The target was a TonB C-terminal domain-containing protein from Alteromonadaceae.

Target sequence: MKTPLFYTTMLMFLSACSTVETLPSDSTGLIKLTHSREEAEKYWVASKLVAPEYPLSAARGKVAGCSRYQITIDTMGNTINAVLLESYPSNVFIAPSNAALNSWTWKPTEYNQNRTPISRTVQLDFYIEDARNYDQAKVHCAV

Starting antibody Fv, numbered sequentially along each chain: VH: DVQLQESGPGLVKPSQSLSLTCTVTGYFIASSNLSNWIRQFPGNKLEWMGYINNNGNTYYNPSLKSRISITRDTSKNQFFLQLNSVTTEDTATYYCAISSLRNTYWGQGTLVTVSA VL: DIVLTQSPTIMSVSPGEKVTLTCSASSSVRTSNLYWYQQKPGSSPKVWIYSASKLFSGVPARFSGSGSGTSYSLTISSMEAEDAASYFCLQRSSGPRTFGGGTKLELK

Computed backbone of the complex, before any changes:
Amino acid sequence: MKTPLFYTTMLMFLSACSTVETLPSDSTGLIKLTHSREEAEKYWVASKLVAPEYPLSAARGKVAGCSRYQITIDTMGNTINAVLLESYPSNVFIAPSNAALNSWTWKPTEYNQNRTPISRTVQLDFYIEDARNYDQAKVHCAV
Amino acid sequence: DVQLQESGPGLVKPSQSLSLTCTVTGYFIASSNLSNWIRQFPGNKLEWMGYINNNGNTYYNPSLKSRISITRDTSKNQFFLQLNSVTTEDTATYYCAISSLRNTYWGQGTLVTVSA
Amino acid sequence: DIVLTQSPTIMSVSPGEKVTLTCSASSSVRTSNLYWYQQKPGSSPKVWIYSASKLFSGVPARFSGSGSGTSYSLTISSMEAEDAASYFCLQRSSGPRTFGGGTKLELK
């Protein structure tokens, strides 16, 4: 979270003479897209997506689930600042999701030639047939 | 919101290879899922052809085992069917489908005719 | 491979009548591994019933499924016009996944 964008240098940045109060948080260009996958894809599309590892104990136990994150795609197309929003079951799929997400890269669309960073949600599903918790996982992981 | 679209040639000559692409939007196929190919013959009989899972492991119908290959490109969010040495018996509507935790998604299907 | 047999191939039913479609397996199928699909002309198949008896999201309550072992059925308590479609059973219990040959349900 980069919140302390204050204009403390006055001499060269006669920006204090600008009567427009443009706070730096919007000037960083970060567009927060929590619920619009389609809108996020107008700015950045996947370039490299690494599949998460299915935990061996979950696979043997036939446990399915998901992890949902708020991520930032920076100006270089890297995934940064991945914040866990929810996981099911608790603590089962967090580690493999983090490892995969840290390797995800994105490329800007023609709409986003300026490489404007975004924040978006992503969900990683962990599906195995005959999962013993399938009905519960389907409900908890519904978007 | 999730859409699957099959694409590829609609006409293939006998003994050649049939190649189809499934393009997926609204869902990341790098996520854990089963990416299936199913075909439906004239007369409406359905045949499950095989799938590829999130680890890249494939499972094929034994009736097709030496002729079929399923692959994917997670960066393009696509998966592919190749069926070698086709005959007129391979004329069918080909569907791609994703079995996921949240839902099962199907493409609209594409007709492939095998004819000289 | 497990062969699924559906009879009859075509069934004509009047509106409001009870419909029972059958699916017979050449060897035992676990109920968790038995599915029913609905397909209308010009459309892809849709999962209708999973785990032999559980209705998929959006399926009308007049549908039900039952059975075990080698004998399964799909029932429509009162036939509606929109129920006219082909219905397929599918198993994934052993060997490759296999579909039944389907029953085309027509409104009379």
């Amino acid at each position: 979270m980069k919140t302390p964008l204050f204009y403390t240098t006055m001499l060269m940045f006669l920006s204090a003479c600008s009567t427009v109060e443009t706070l730096p948080s919007d000037s960083t260009g970060l567009i927060k897209l929590t619920h619009s996958r389609e809108e996020a894809e107008k700015y950045w599309v996947a370039s490299k997506l690494v599949a998460p590892e299915y935990p061996l104990s979950a696979a043997r136990g036939k446990v399915a689930g998901c992890s949902r994150y708020q991520i930032t795609i920076d100006t270089m197309g890297n995934t940064i600042n991945a914040v866990l929003l929810e996981s099911y079951p608790s603590n089962v799929f967090i580690a493999p999701s983090n490892a995969a997400l840290n390797s995800w890269t994105w490329k800007p669309t023609e709409y986003n030639q300026n490489r404007t960073p975004i924040s978006r949600t992503v969900q990683l599903d962990f599906y195995i047939e005959d999962a013993r918790n399938y009905d519960q996982a389907k409900v908890h992981c519904a978007v | 919101d999730v859409q699957l679209q099959e694409s590829g040639p609609g006409l293939v000559k006998p003994s050649q290879s049939l190649s189809l692409t499934c393009t997926v939007t609204g869902y990341f196929i790098a996520s854990s899922n089963l990416s299936n190919w199913i075909r439906q013959f004239p007369g409406n009989k359905l045949e499950w052809m095989g799938y590829i899972n999130n680890n890249g492991n494939t499972y094929y119908n034994p009736s097709l085992k030496s002729r079929i290959s399923i692959t994917r490109d997670t960066s393009k969010n696509q998966f592919f069917l190749q069926l070698n040495s086709v005959t007129t018996e391979d004329t069918a509507t080909y569907y791609c489908a994703i079995s996921s935790l949240r839902n099962t998604y199907w493409g609209q299907g594409t007709l492939v005719t095998v004819s000289a | 491979d497990i062969v699924l047999t559906q009879s009859p191939t075509i069934m004509s039913v009047s509106p409001g009548e009870k419909v029972t479609l059958t699916c017979s397996a050449s060897s035992s199928v676990r109920t968790s591994n038995l599915y029913w699909y609905q397909q209308k002309p010009g459309s892809s198949p849709k999962v209708w019933i999973y785990s032999a008896s559980k209705l998929f999201s959006g399926v009308p309550a007049r549908f039900s499924g039952s059975g075990s072992g080698t004998s399964y059925s799909l029932t429509i308590s009162s036939m509606e016009a929109e129920d006219a479609a082909s219905y397929f059973c599918l198993q994934r219990s052993s060997g490759p996944r296999t579909f039944g040959g389907g029953t085309k349900l027509e409104l009379k």

All structures and binding changes were computational predictions rather than measurements.

## Design 1: Heavy-chain S32L

Heavy-chain S32L within CDR-H1 was predicted to strongly disfavor binding. Leucine kept the backbone pairing with target D125 and packed against target Y54 and F126, but lost serine's packing against target Y127 and its hydrogen bond to that residue's backbone. A small polar side chain probably suited this strand better. The starting design remained the parent sequence.

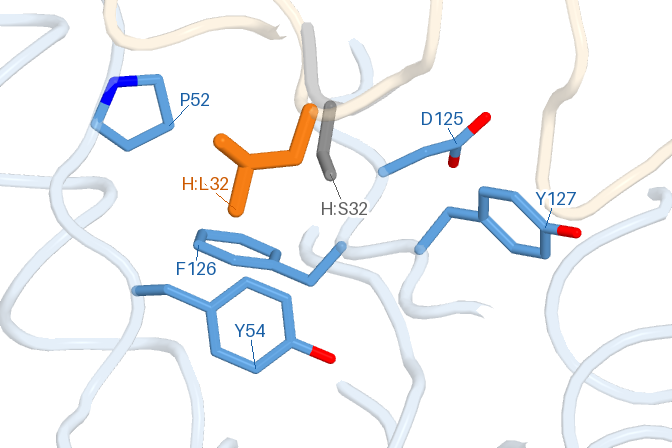
Heavy-chain S32L near target Y54, D125, F126 and Y127, with the old side chain gray, the new one orange and target residues blue. Each close-up shows one of several predicted models, with close polar atoms joined by dashes; the description keeps to bonds found in a majority of the models.

## Design 2: Heavy-chain A30M/light-chain R97W

With heavy-chain A30M/light-chain R97W present, the modelled hold on the target loosened greatly. Methionine exchanged contact with target A51 for W104, while tryptophan lay against target E129 without arginine's salt bridge. The antibody also shifted, drawing heavy-chain F28 away from target L49, W104 and W106. Either the added bulk or the lost charge could have been responsible, and neither mutation was kept.

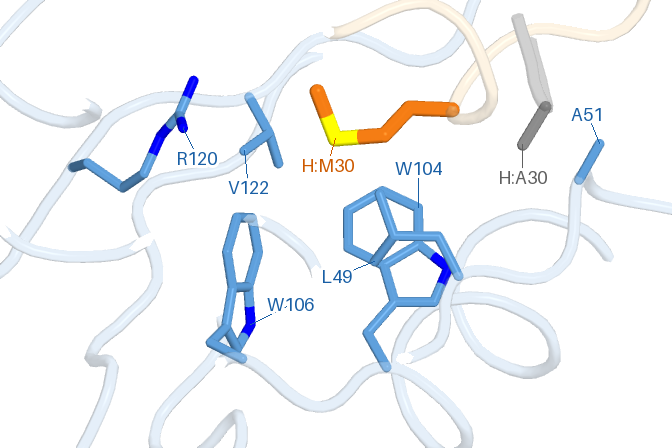
Heavy-chain A30M with target L49, A51, W104 and W106.

## Design 3: Heavy-chain G26I/L101E

The heavy-chain G26I/L101E change seemed to hurt predicted binding severely and was discarded. The glycine backbone had hydrogen-bonded to target R37, and the leucine had nestled among target G65, D125, Y127, Y134, A137 and C141. No reliable complex emerged. Glutamate plausibly suited this largely nonpolar site poorly, especially beside an aspartate, but its effect was not isolated.

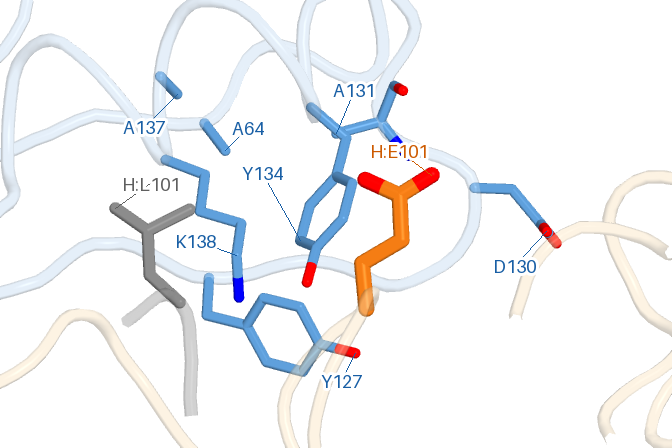
Heavy-chain L101E, overlaid on the parent pose, with target Y127, Y134 and A137.

## Design 4: Heavy-chain L34F

Within CDR-H1, heavy-chain L34F favored binding in the model and entered the parent sequence. Like leucine, phenylalanine rested against target Y127 and E129, but its ring may have offered the tyrosine a broader packing surface. A hydrogen bond also appeared between heavy-chain Y27 and target D125.

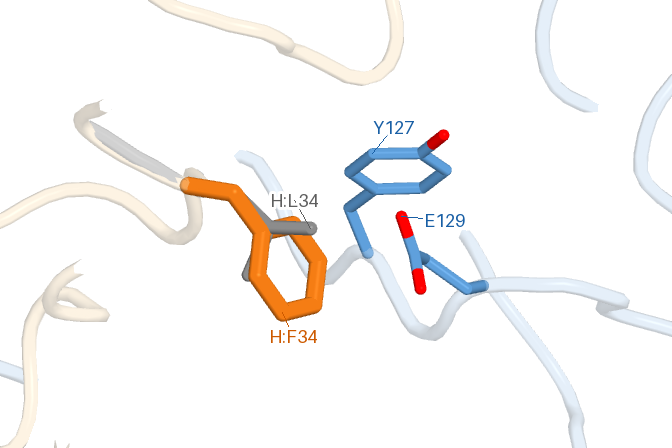
Heavy-chain L34F with target Y127 and E129.

## Design 5: Heavy-chain F28L/N103E

When heavy-chain F28L/N103E was present, the predicted grip weakened sharply, and the pair was rejected. Phenylalanine had occupied a patch formed by target L49, W104, W106, R120 and V122, whereas the CDR-H3 asparagine had only grazed target K138. The variant could not be placed with confidence, so incomplete filling of the patch by leucine remained only a possible explanation.

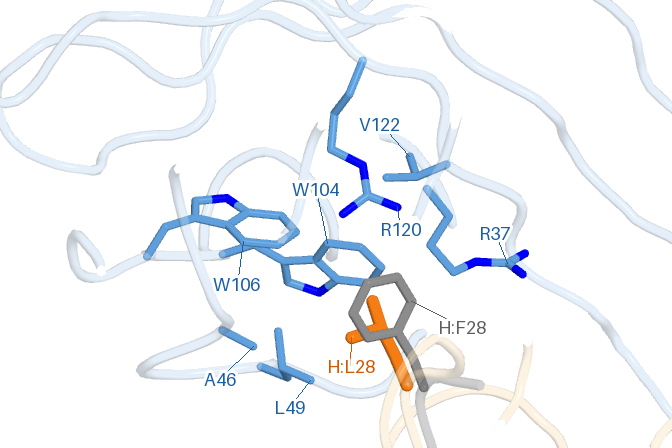
Heavy-chain F28L with target L49, W104, W106, R120 and V122.

## Design 6: Heavy-chain F28E/light-chain F56L

The heavy-chain F28E/light-chain F56L change appeared very harmful to computed binding and was dropped. It put a charge in place of the ring that had met target W104 and W106, and shortened a CDR-L2 residue at the fringe of target K138. Burying a carboxylate was probably costly, although no dependable structure was available to separate the effects.

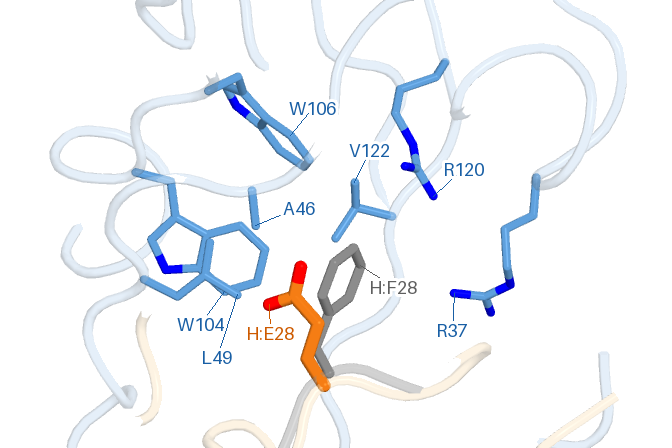
Heavy-chain F28E, overlaid on the parent pose, with target L49, W104 and W106.

## Design 7: Heavy-chain A30V/N54T

Heavy-chain A30V/N54T, within CDR-H1 and CDR-H2, was predicted to favor binding, and both mutations were carried forward. Alanine had only skimmed target L49, A51 and W104 in the parent sequence, whereas valine packed against them. Threonine, like asparagine, scarcely reached target A51. Further packing appeared at target D135, K138 and A142. Better hydrophobic filling by valine was a plausible cause, though neither mutation was tested alone.

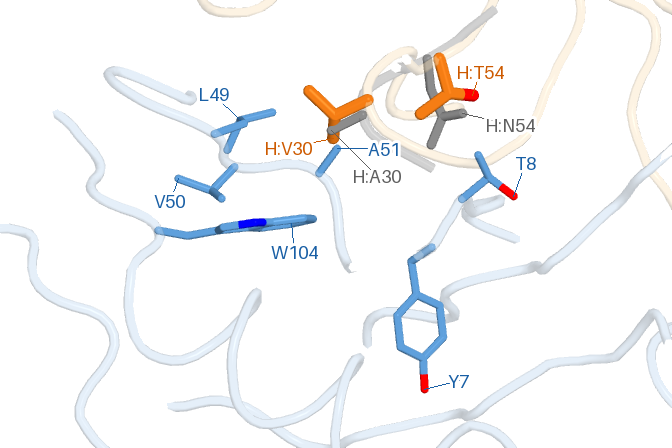
Heavy-chain A30V/N54T with target L49, V50, A51 and W104.

## Design 8: Heavy-chain V30S/light-chain N33F

With heavy-chain V30S/light-chain N33F in place, the expected hold slackened greatly, and the parent sequence was retained. Serine offered less nonpolar surface than the valine that had met target L49, A51 and W104, while phenylalanine added bulk where asparagine had brushed target D130. The binding arrangement was uncertain, and either mutation could have contributed.

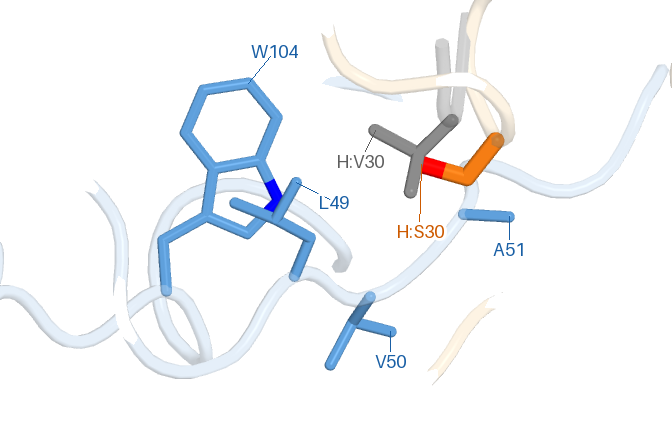
Heavy-chain V30S with target L49, V50, A51 and W104.

## Design 9: Heavy-chain L101Y/light-chain Y50N

The heavy-chain L101Y/light-chain Y50N change seemed to hurt badly in the prediction and was not adopted. Leucine had fitted between target strand residues, including Y127, and the helical residues Y134, A137 and C141. The light-chain tyrosine had leaned on target Y134 and K138. Crowding of the leucine site and lost aromatic packing were both conceivable, but no trustworthy pose was obtained.

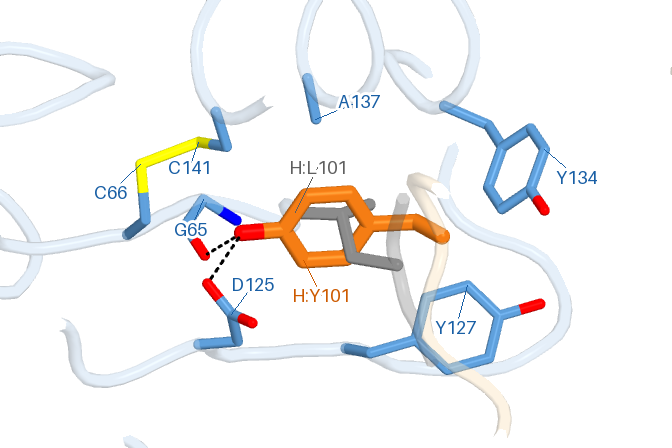
Heavy-chain L101Y with target G65, Y127, Y134, A137 and C141.

## Design 10: Heavy-chain S31T

Heavy-chain S31T within CDR-H1 had a roughly neutral influence on predicted binding and was not kept. Threonine hydrogen-bonded to the backbone of target D125, which serine had only approached in the parent sequence. Polar contacts formed elsewhere with target R37, S47 and D135, but light-chain packing against target D135 and K138 disappeared, perhaps offsetting them.

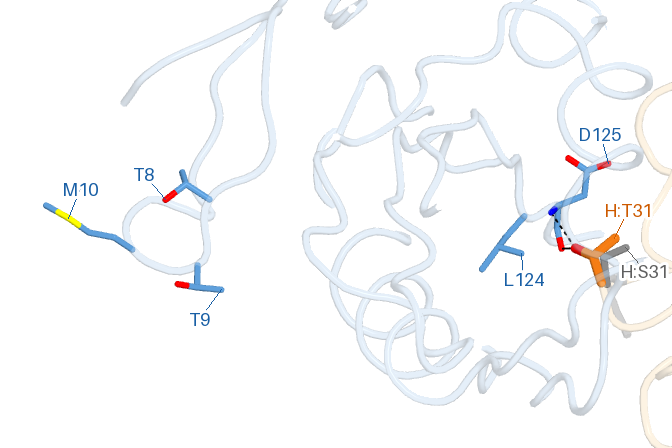
Heavy-chain S31T with target L124 and D125.

## Design 11: Heavy-chain S100T/T104D

Provided heavy-chain S100T/T104D was present, the modelled hold tightened, and this CDR-H3 variant became the parent sequence. Heavy-chain position 100 stayed in marginal contact with target Y127, and position 104 had no consistent target partner before or after. These contacts did not explain the gain. An indirect effect was possible, since heavy-chain D1 gained a salt bridge to target R37, albeit near the like-charged E38, and heavy-chain S31 packed against target L124.

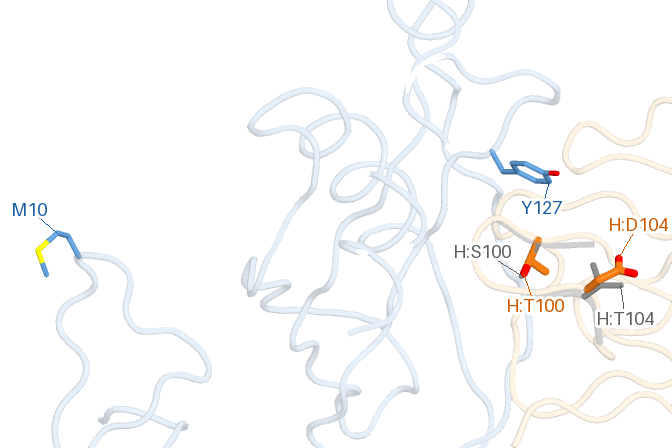
Heavy-chain S100T/T104D with target M10 and Y127.

## Design 12: Heavy-chain F34G/light-chain N33F

The heavy-chain F34G/light-chain N33F change appeared to damage computed binding severely and was rejected. Glycine gave up most of the packing against target Y127 and E129, while the new light-chain ring reached target Y134. The antibody moved, gaining hydrogen bonds to target E129 and D130 but separating heavy-chain Y27 from target D125 and heavy-chain F28 from target W106. The new contacts apparently failed to compensate.

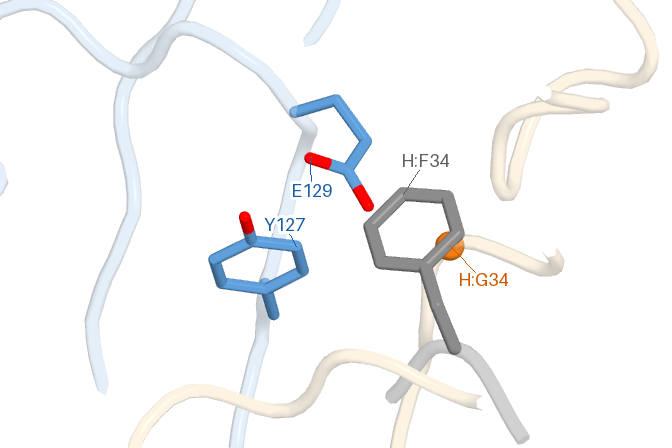
Heavy-chain F34G with target Y127 and E129.

## Design 13: Heavy-chain F34W/light-chain R97E

Heavy-chain F34W/light-chain R97E, within CDR-H1 and CDR-L3, strongly disfavored binding in the model and was set aside. Tryptophan kept contact with target Y127 but exchanged E129 for I128. Glutamate lost arginine's salt bridge to target E129 and found no stable partner. The charge reversal was a likely liability, although the larger ring may also have mattered.

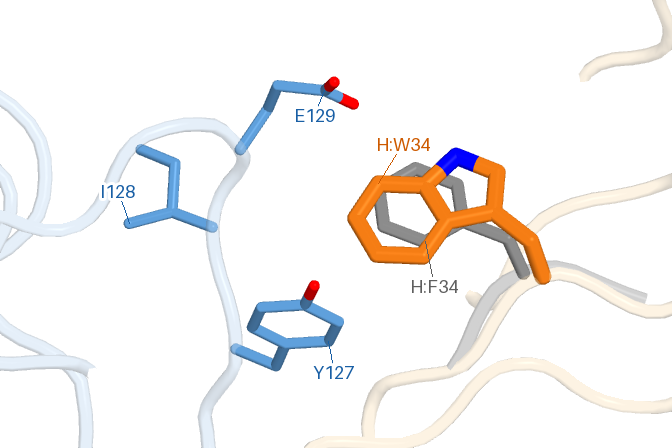
Heavy-chain F34W with target Y127, I128 and E129.

## Design 14: Light-chain F56E

With light-chain F56E present, the predicted hold stayed about the same, so the parent sequence stood. Glutamate turned a glancing contact with target K138 into a salt bridge, and heavy-chain Y27 gained packing against target D125. The cost of stripping water from the charged groups may have cancelled their attraction.

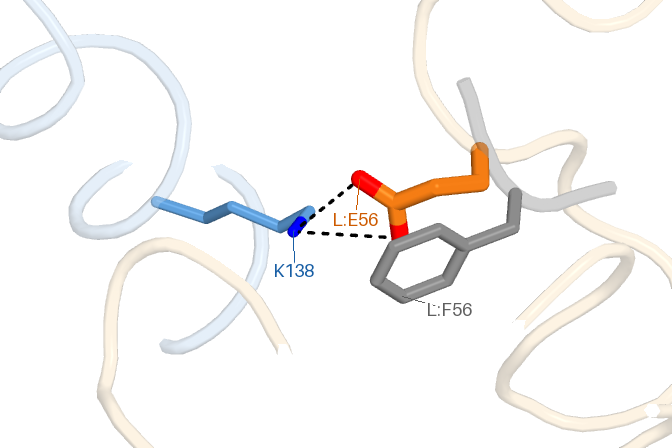
Light-chain F56E with target K138.

## Design 15: Heavy-chain F34P

The heavy-chain F34P change seemed to hurt modelled binding greatly and was discarded. Proline still met target Y127 but no longer E129, and heavy-chain contacts with target R37, V50 and L124 were lost elsewhere. Its smaller surface and constrained backbone probably disturbed the seating of CDR-H1.

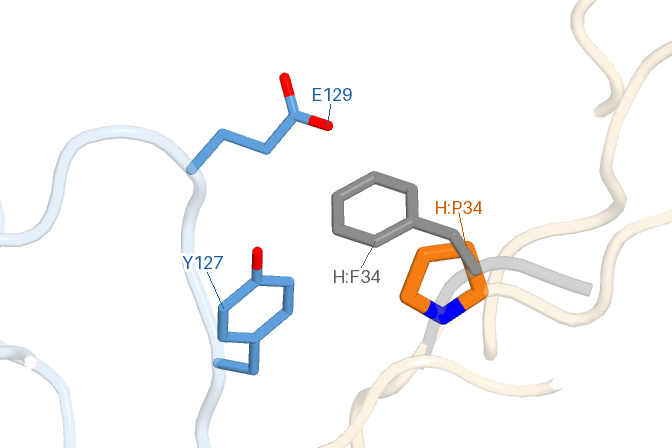
Heavy-chain F34P with target Y127 and E129.

## Design 16: Heavy-chain Y27N/S32K

Within CDR-H1, heavy-chain Y27N/S32K was predicted to disfavor binding heavily and was not retained. Tyrosine had hydrogen-bonded to target D125, and serine had lain closely along target D125, F126 and Y127. No credible complex resulted. Lysine may have been too large, as leucine perhaps was earlier, but replacement of the tyrosine could also have contributed.

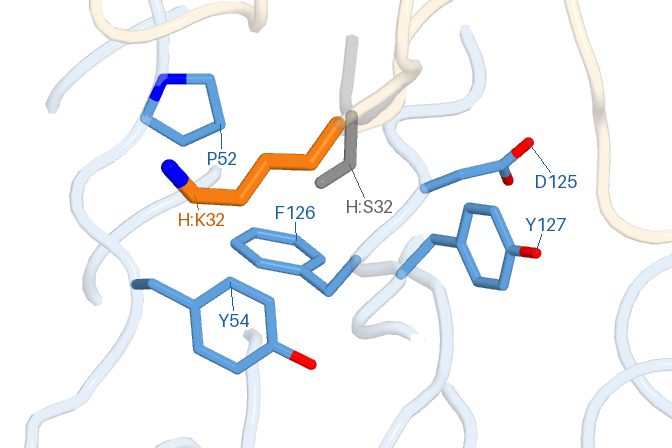
Heavy-chain S32K, overlaid on the parent pose, with target Y54, D125, F126 and Y127.

## Design 17: Heavy-chain F28Y

Once heavy-chain F28Y was present, the computed hold loosened, and phenylalanine was retained. Tyrosine preserved packing against target L49, W104, W106 and R120 and added hydrogen bonds to target E41 and R120, but lost contact with V122. The new bonds apparently did not repay the cost of accommodating a hydroxyl in this mostly hydrophobic patch.

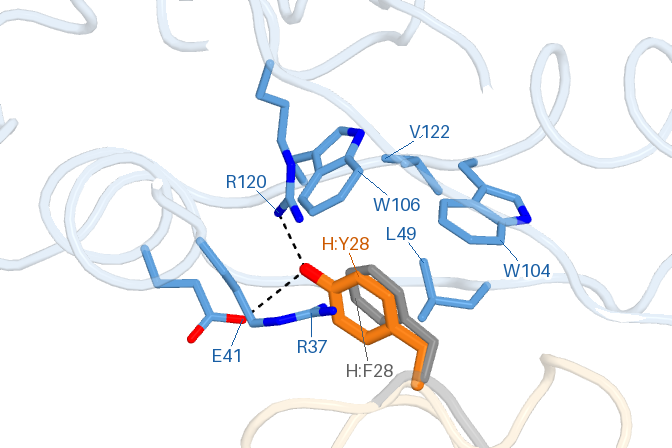
Heavy-chain F28Y with target E41, W104, W106, R120 and V122.

## The final design and the target's preferences

The best design carried heavy-chain A30V/L34F/N54T/S100T/T104D and an unchanged light chain. It had a confidently modelled interface and was predicted to bind far better than the starting antibody.

Final sequence: VH: DVQLQESGPGLVKPSQSLSLTCTVTGYFIVSSNFSNWIRQFPGNKLEWMGYINTNGNTYYNPSLKSRISITRDTSKNQFFLQLNSVTTEDTATYYCAISTLRNDYWGQGTLVTVSA VL: DIVLTQSPTIMSVSPGEKVTLTCSASSSVRTSNLYWYQQKPGSSPKVWIYSASKLFSGVPARFSGSGSGTSYSLTISSMEAEDAASYFCLQRSSGPRTFGGGTKLELK

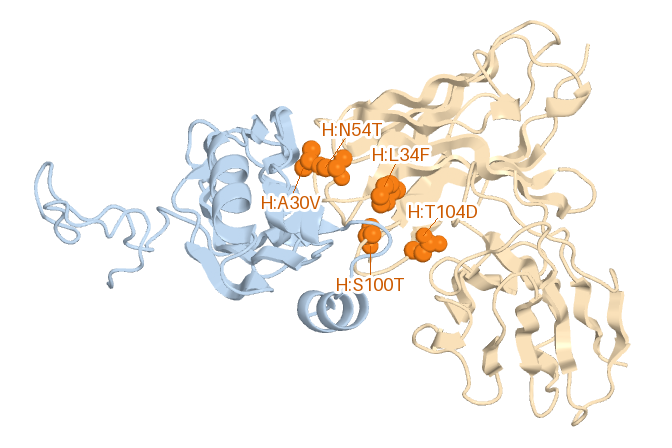
The whole final complex, with the target pale blue, the binder pale orange and side chains that differ from the start as orange spheres.

The predictions favored an interface carried mainly by CDR-H1 and CDR-H3. On the heavy chain, they preferred phenylalanine at position 28 against target W104 and W106, a small hydrogen-bonding serine at 32 along the target strand, and phenylalanine at 34 against target Y127. Paired mutations suggested, less directly, compact hydrophobic side chains at heavy-chain 30 and 101, and a positive charge at light-chain 97 facing target E129. Salt bridges from heavy-chain R102 to target D125 and from light-chain K54 to target D135 were also present but went untested.

The model disfavored designs that enlarged heavy-chain S32, replaced heavy-chain F28, F34 or L101, or removed the charge of light-chain R97. Added hydrogen bonds or salt bridges did not by themselves ensure a gain. Overall, the predictions favored nonpolar side chains sized to the target's hydrophobic patches, with the backbone pairing at target D125 left intact.